Side-chain edits to a nanobody against an amino acid-binding protein

Target, an amino acid-binding protein or one domain of it: MPVKQITVFLENKCGRLASVTRVIGDQGINIRAFSVADTTDFGILRLIVNEPDRAYEALRKANFTVRMTEVIAVQIPDRPGGLADVLDLMQEAGINIEYMYAFVAQVSGDALAVFRVENTRVAEQLMLGKGIKVLSGEEVYNL

Starting binder, a nanobody of 113 residues: QVQLQESGGGLVQAGGSLRLSCAASGNVEDIYNEGWYRQAPGKEREFVAAINVLGKLNYADSVKGRFTISRDNAKNTVYLQMNSLKPEDTAVYYCASNDGRYWGQGTQVTVSS

Backbone model:
């Protein structure tokens, strides 16, 4: 039930971010979440979209360097300490988080956060066992 | 989490060659660049060479023309071919990825005159 993330590696990030989003938009594909990070040499754009396989292929055909990665989407109570509670559970279980970012929109008044972790299945089972909602790929794509 | 393991260091005469290897394991799909750094006794660690996910290569001026970095994606291994070695190249060589987020333990290279 892992969520598919698209990762795009971009030299000269400024105009290239617009180009990526235009390619996706021209395919009629919606962006659910994104994150932009910089490295020494290039930018990294991480995307959650409603049609990940189509978006991946469109970007590849447009000559972007792209990868597909598994992540989990976790529902975070929108209250003081909500995120900290989830992060505490992950820390207690020894789950290392490579990165995280938020969705653009809420689900039932709660936030959604993307986590890249070493083992998505283990993290998913932990969250479910603690009563934390983890959205499936289909749930995320149909938001 | 990414683990890096160097190999191929050793003792070599000046003018000789060595090839270092850096094998990556764990979540290797999270790697977006890999490189080599070196540290001689009493000196700060310095950049040697790097290759990124876009295929761009960078070399320190002191090694250009003598060292070549390459990558074997099937083996998740990055190589540093070191030719025309000089005593000044003597150092512990470290593999690193993601701009120094992950480091190997280092391998000693000693170049004798």
């Amino acid at each position: 039930m892992p969520v598919k993330q698209i990762t795009v590696f971009l030299e000269n990030k400024c105009g290239r971010l617009a180009s990526v989003t235009r390619v996706i938009g021209d395919q009629g594909i919606n962006i659910r979440a994104f994150s932009v990070a910089d490295t020494t040499d290039f930018g990294i754009l991480r995307l959650i979209v409603n049609e990940p396989d189509r978006a991946y292929e469109a970007l590849r055909k447009a000559n972007f360097t792209v990868r597909m990665t598994e992540v989990i989407a976790v529902q975070i109570p929108d209250r003081p300490g909500g995120l900290a509670d989830v992060l505490d559970l992950m820390q207690e279980a020894g789950i290392n988080i490579e990165y995280m970012y938020a969705f653009v929109a809420q689900v039932s008044g709660d936030a959604l956060a993307v986590f890249r972790v070493e083992n998505t299945r283990v993290a998913e089972q932990l969250m479910l066992g603690k009563g934390i909602k983890v959205l499936s790929g289909e749930e995320v794509y149909n938001l | 989490q990414v683990q890096l393991q160097e190999s191929g260091g050793g003792l070599v005469q000046a003018g000789g060659s060595l090839r270092l290897s850096c094998a990556a394991s764990g979540n290797v799909e999270d790697i977006y660049n890999e490189g080599w750094y070196r540290q001689a006794p009493g000196k700060e660690r310095e950049f040697v060479a790097a290759i990124n996910v876009l295929g761009k290569l960078n070399y320190a001026d002191s090694v250009k023309g003598r060292f070549t970095i390459s990558r074997d994606n099937a083996k998740n291994t990055v190589y540093l071919q070191m030719n025309s070695l000089k005593p000044e190249d003597t150092a512990v060589y470290y593999c690193a990825s993601n701009d120094g987020r992950y480091w190997g333990q280092g391998t000693q290279v000693t170049v004798s005159s």

The site spans several strands and loops of the target. Phe9, Phe42 and Ile44 form a hydrophobic patch, bordered by Glu11, Thr39, Thr40, Asp41 and Thr65. Arg67 and Thr69 lie on a strand, and Glu98, Arg116 and Glu118 form a charged region. The starting binder meets the patch with Tyr32 of CDR1 and with CDR2, while the rest of CDR1 and CDR3 supply mostly polar contacts. Numbering is sequential along each chain and follows no antibody scheme.

All structures and outcomes here come from computation, with none measured by experiment. Each design is compared with the baseline, the best design up to that point, which at first is the starting binder.

The D30S, D99V and R101S variant is predicted to be a far weaker binder than the baseline. In the baseline, CDR1's Asp30 forms a salt bridge with target Arg116, while in CDR3 Asp99 hydrogen bonds to target Thr40 and Arg101 pairs with target Glu98. The variant cannot be placed reliably on the target, so its contacts are unknown. Removing these charges together probably costs too much polar anchoring, but no single edit can be blamed.

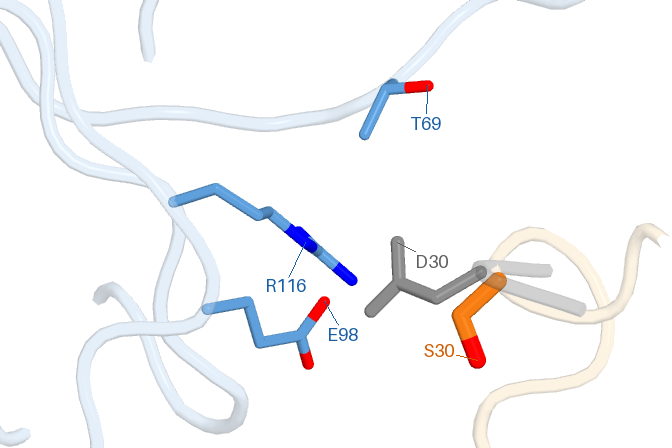
D30S near target Thr69, Glu98 and Arg116, with the old side chain gray, the new one orange and target residues blue. Each close-up shows one of several predicted models, with close polar atoms joined by dashes; the description keeps to bonds found in a majority of the models.

Judged against the baseline, D99E confers essentially no change in predicted binding. The longer Glu99 keeps the hydrogen bond to target Thr40 and also reaches that residue's backbone. The extra bond brings no evident gain, and the edit is set aside.

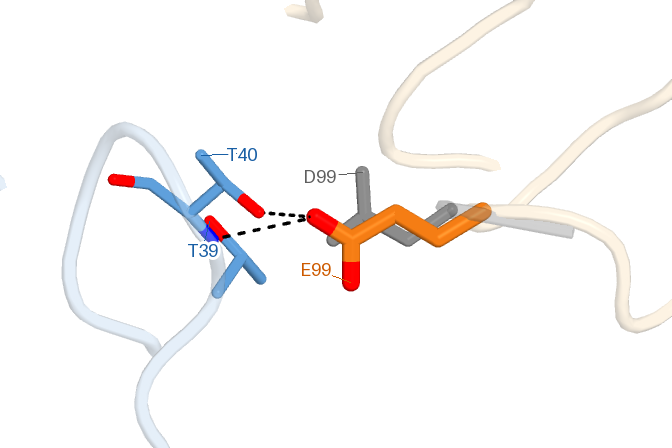
D99E with target Thr39 and Thr40.

Bearing Y102S, the binder is expected to bind with about the same strength. Tyr102 in CDR3 hydrogen bonds to target Glu98, whereas the short serine makes no lasting contact. Binder Glu29 also leaves target Arg116, and binder Asp30 no longer sits near the like charge of Glu98. The tyrosine's bond appears dispensable here, though relief of that repulsion could mask a cost. The baseline stays.

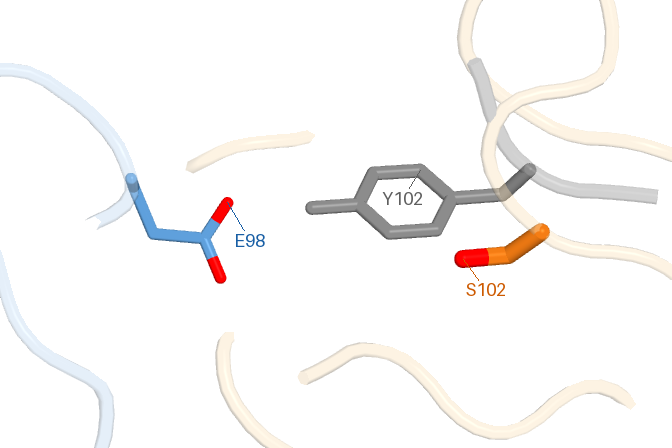
Y102S with target Glu98.

The Y32D and N33S variant is much like the baseline in predicted binding. Tyr32 lies against target Phe9, Thr39, Phe42 and Ile44, and Asp32 retains only Phe42. Position 33, also in CDR1, has no stable contact before or after. Trading an aromatic ring for a charge on a hydrophobic patch would ordinarily hurt, and the contacts do not explain the tolerance. Neither edit is kept.

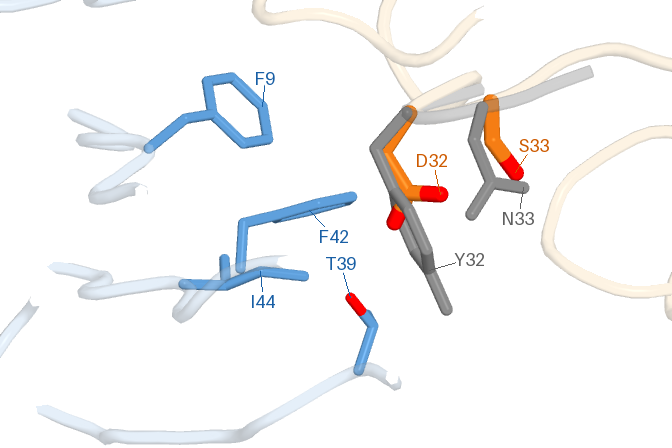
Y32D and N33S with target Phe9, Thr39, Phe42 and Ile44.

Relative to the baseline, Y32D, N52F and N58K together diminish predicted binding. Asp32 keeps target Phe9 and Phe42 but gives up Thr39 and Ile44. In CDR2, Phe52 adds target Asp41 to the Phe42 contact that Asn52 makes, and Lys58 turns a glancing contact with Asp41 into a salt bridge. Binder Leu54 gains target Leu10, while binder Glu29 loses target Arg116. Since Y32D is tolerated in the previous design, the CDR2 edits or the combination may be responsible. A phenyl ring is a poor partner for an aspartate, but no variant isolates that effect.

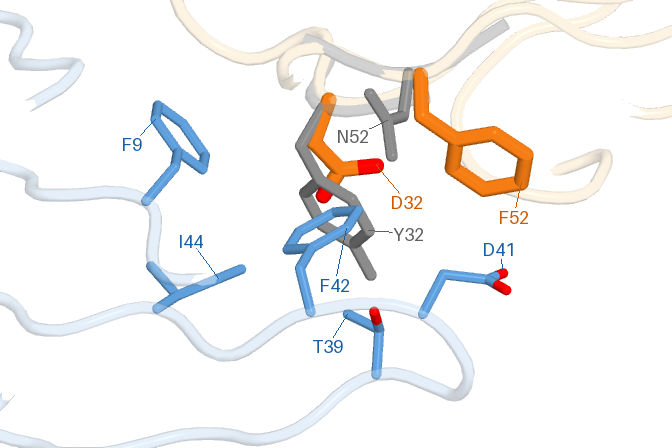
Y32D and N52F with target Phe9, Thr39, Asp41, Phe42 and Ile44.

With Y32W and D99E, the binder is predicted to bind more strongly. Trp32 covers the same target residues as the tyrosine, namely Phe9, Thr39, Phe42 and Ile44, and Glu99 again adds a bond to the backbone of target Thr40. Because D99E alone changes little, the tryptophan is the likelier source of the gain, perhaps because its larger ring buries more of the patch. Both edits enter the baseline.

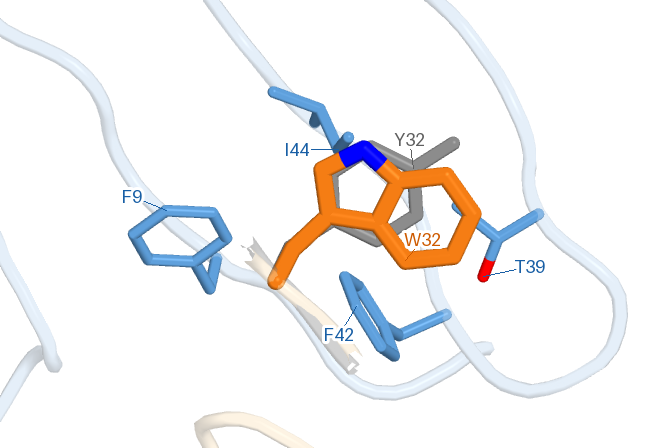
Y32W with target Phe9, Thr39, Phe42 and Ile44.

The N27H and V53E variant is modelled as a far weaker binder than the baseline. In CDR1, Asn27 now only grazes target Arg116 and Glu118, whereas His27 rests on both and hydrogen bonds to Arg116 and the Glu118 backbone. In CDR2, Glu53 keeps the valine's contacts with target Phe9 and Phe42 and adds a salt bridge to target Arg67. Binder Asn52 and Lys56 also pick up target Asp41. These gains do not account for the outcome. One possibility is that a carboxylate against the phenylalanines sheds water at a cost the salt bridge cannot repay, though His27 may contribute.

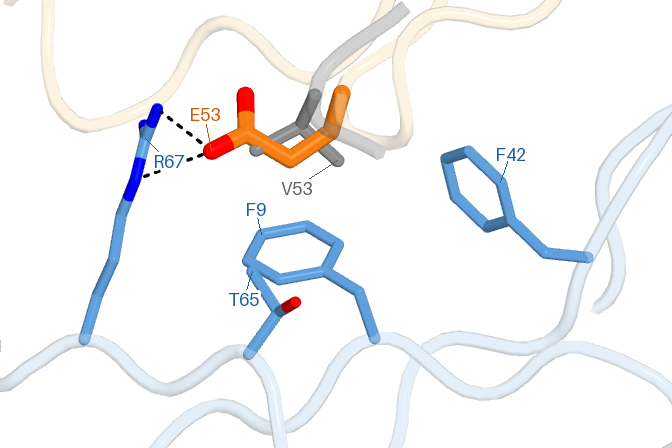
V53E with target Phe9, Phe42, Thr65 and Arg67.

Compared with the baseline, D30N sharply diminishes predicted binding. Asp30 forms a salt bridge with target Arg116 while lying close to the like charge of target Glu98. Asn30 removes that repulsion and still hydrogen bonds to Arg116, but the ion pair is gone. The two side chains are nearly the same shape and nothing else is edited, so the negative charge itself appears to matter.

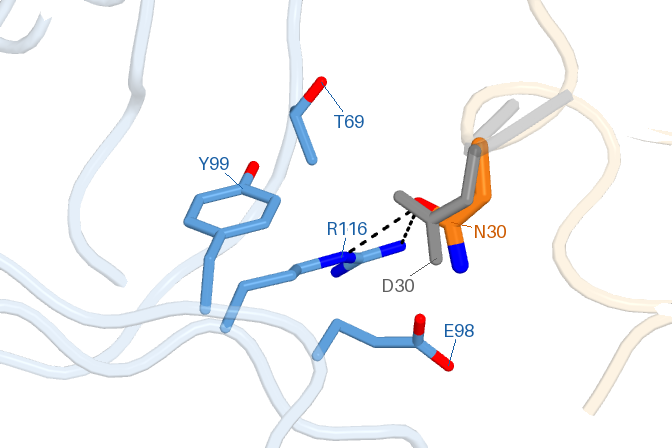
D30N with target Thr69, Glu98, Tyr99 and Arg116.

Carrying L54F, the binder is expected to bind the target more strongly. Leu54 in CDR2 sits against target Phe9, Glu11, Phe42 and Thr65, and Phe54 keeps these while reaching Leu10. Binder Asn27 gains a hydrogen bond to the backbone of target Val117, and binder Lys56 loses a salt bridge to target Asp41. A flat aromatic ring plausibly fits the target's phenylalanines better than branched leucine does. Phe54 joins the baseline.

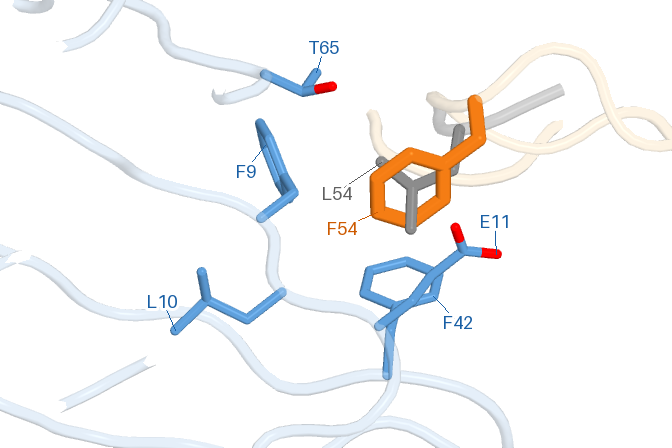
L54F with target Phe9, Leu10, Glu11, Phe42 and Thr65.

The D30N and Y102I variant is predicted to be a much weaker binder than the baseline. Asn30 gives up the salt bridge to target Arg116 and only brushes that residue, Thr69 and Glu98. Ile102 cannot make the tyrosine's hydrogen bond to Glu98. The loosening spreads, as binder Arg101 loses its pairing with Glu98, Asn27 its bond to target Val117, and Glu29 its contact with Thr69. Given the earlier single edits at these positions, D30N is probably the main cause.

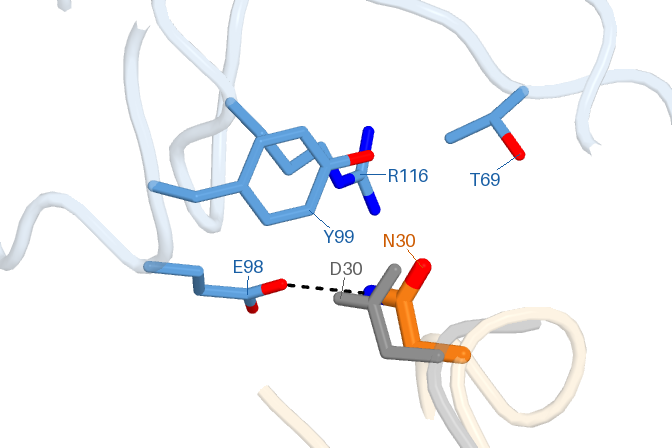
D30N with target Thr69, Glu98, Tyr99 and Arg116.

Judged against the baseline, D30S, V53T and F54S confer greatly diminished binding in the prediction. They remove the charge that pairs with target Arg116, put a hydroxyl against target Phe9 and Phe42, and strip the neighbouring ring from the patch. No dependable bound arrangement emerges. Both the charged and the hydrophobic anchors are presumably weakened, in shares that cannot be separated.

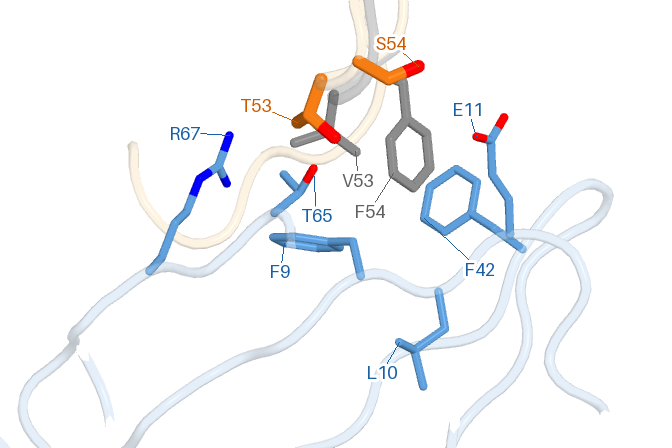
F54S and V53T, laid onto the baseline's pose, with target Phe9, Leu10, Glu11, Phe42, Thr65 and Arg67.

Bearing E29N, D30Q and R101K, the binder is expected to bind far less strongly. Asn29 keeps the backbone hydrogen bond to target Arg67, trading contact with Thr69 for packing on Arg67 and a bond to the Met68 backbone. Lys101 preserves the salt bridge to target Glu98. Gln30 hydrogen bonds to Glu98 and abandons Arg116, and binder Asn27 loses target Val117. The missing Asp30 salt bridge is again the likeliest explanation, although the other edits are not tested alone.

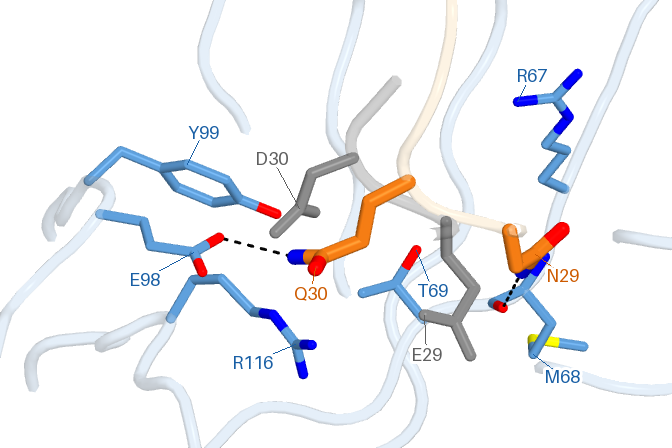
E29N and D30Q with target Arg67, Met68, Thr69, Glu98, Tyr99 and Arg116.

The N27L, E29Q and N58K variant is predicted to be a stronger binder than the baseline. Leu27 gives up hydrogen bonds to the backbone of target Val117 and Glu118, keeps packing against Arg116 and Glu118, and adds Glu98. Such charged residues have carbon stems on which a leucine can rest. Gln29 keeps the glutamate's contacts with target Arg67 and Thr69. Lys58 forms a salt bridge with target Asp41 where Asn58 has no steady partner, and binder Gln1 moves off Glu118. The credit cannot be divided, and all three edits are carried forward.

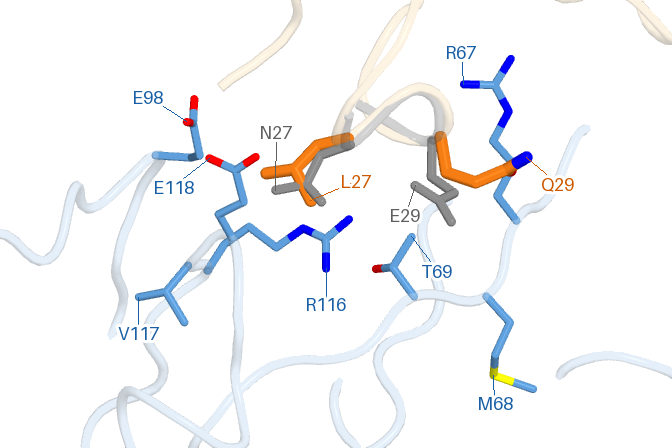
N27L and E29Q with target Arg67, Met68, Thr69, Glu98, Arg116, Val117 and Glu118.

Against this baseline, the reversions L27N and E99D reduce predicted binding. Asn27 retains only target Arg116, losing Glu98 and Glu118, and Asp99 scarcely reaches target Thr40. Binder Gln1 exchanges a backbone hydrogen bond to Glu98 for contact with Glu118. The earlier indifference to D99E points toward Leu27 as the greater loss, but here Asp99 also fails to hydrogen bond, so both may count.

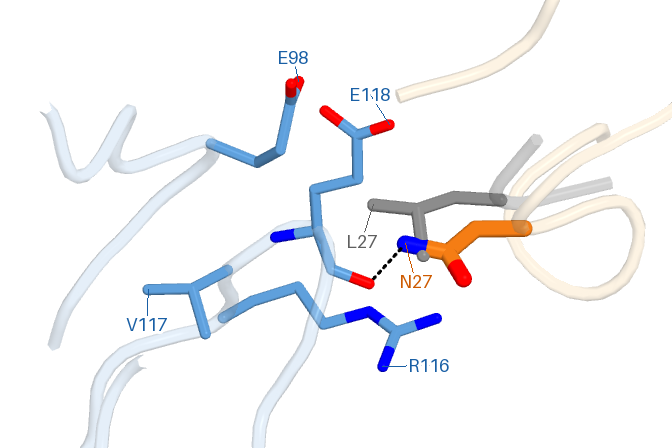
L27N with target Glu98, Arg116, Val117 and Glu118.

With W32T, the binder is modelled to bind the target less strongly. Trp32 spans target Phe9, Thr39, Phe42 and Ile44, while threonine touches only Phe42. A new contact between binder Gln29 and target Arg67 does not compensate. This supports a specific benefit from tryptophan's broad ring, although the earlier tolerance of Y32D shows that size alone does not order the residues at this position.

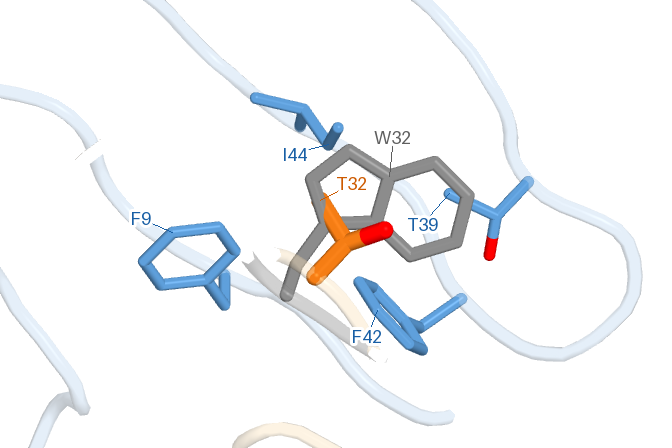
W32T with target Phe9, Thr39, Phe42 and Ile44.

The Q29E, W32Y and N52F variant is a far weaker binder than the baseline by prediction. Glu29 keeps the backbone bond to target Arg67 but loses Thr69, and Tyr32 meets the same residues as tryptophan with a smaller ring. Phe52 again lies against target Asp41 and Phe42. Meanwhile binder Val53 loses Phe42, Lys56 loses a salt bridge to target Glu11, and Glu99 comes near the like charge of Asp41. Phe52 may crowd its neighbours, but the two reversions could also explain the decline.

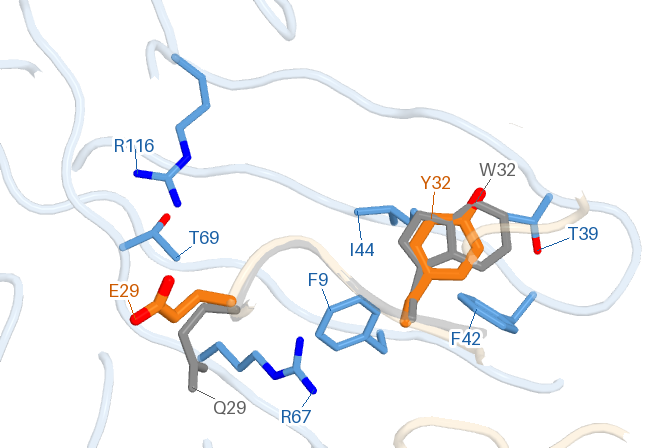
W32Y and Q29E with target Phe9, Thr39, Phe42, Ile44, Arg67, Thr69 and Arg116.

Judged against the baseline, V28Y and F54W confer diminished predicted binding. Val28 in CDR1 grazes target Arg67, and Tyr28 finds no stable partner. Trp54 keeps the contacts with target Phe9, Glu11, Phe42 and Thr65, regains Leu10, which Phe54 no longer touches in this baseline, and hydrogen bonds to Thr65. Binder Glu99 again approaches target Asp41. That repulsion or the added bulk could be the cost, but the contacts do not settle which edit is responsible.

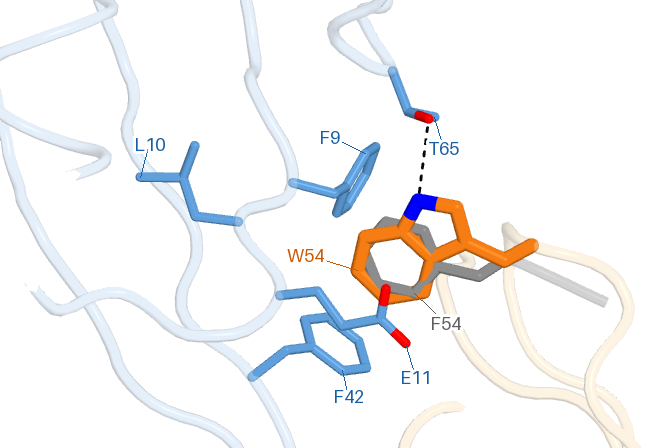
F54W with target Phe9, Leu10, Glu11, Phe42 and Thr65.

The best design overall carries N27L, E29Q, Y32W, L54F, N58K and D99E. It is predicted to bind far better than the starting binder, and its interface is modelled with confidence.

Final sequence: QVQLQESGGGLVQAGGSLRLSCAASGLVQDIWNEGWYRQAPGKEREFVAAINVFGKLKYADSVKGRFTISRDNAKNTVYLQMNSLKPEDTAVYYCASNEGRYWGQGTQVTVSS

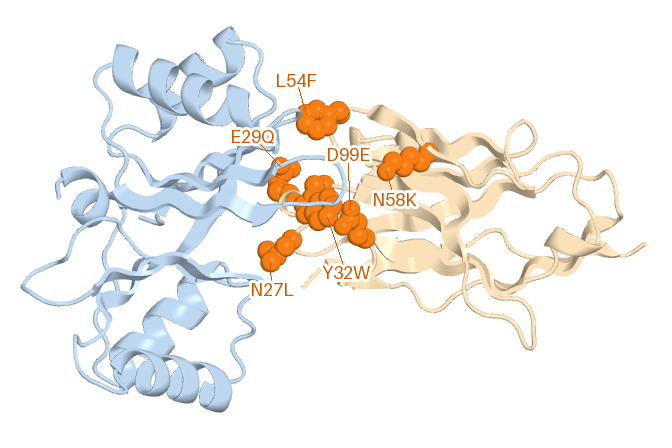
The final complex, with the target pale blue, the binder pale orange and the side chains that differ from the start as orange spheres.

The predictions favor a binder that pairs a charge with target Arg116 and covers the patch around target Phe9 and Phe42 with aromatic rings. The clearest requirement is aspartate at binder position 30, since every design that replaces it falls sharply. On the patch, the preferred residues are tryptophan at 32 and phenylalanine at 54, with the small hydrophobic Val53 retained. Leu27 against the charged region, Gln29 beside target Thr69, Lys58 opposite target Asp41 and Glu99 at target Thr40 are favored only in combination. The backbone at binder positions 29 and 31 hydrogen bonds to target Arg67 and Arg101 pairs with target Glu98, both sensible to preserve, while Tyr102 appears more expendable.

The predictions argue most directly against neutralizing position 30 or shrinking Trp32 to threonine. Polar residues at 53, phenylalanine at 52, and serine or tryptophan at 54 appear only in designs predicted to be weaker, though always alongside other edits. An added hydrogen bond or salt bridge is not in itself a sign of better predicted binding to this target.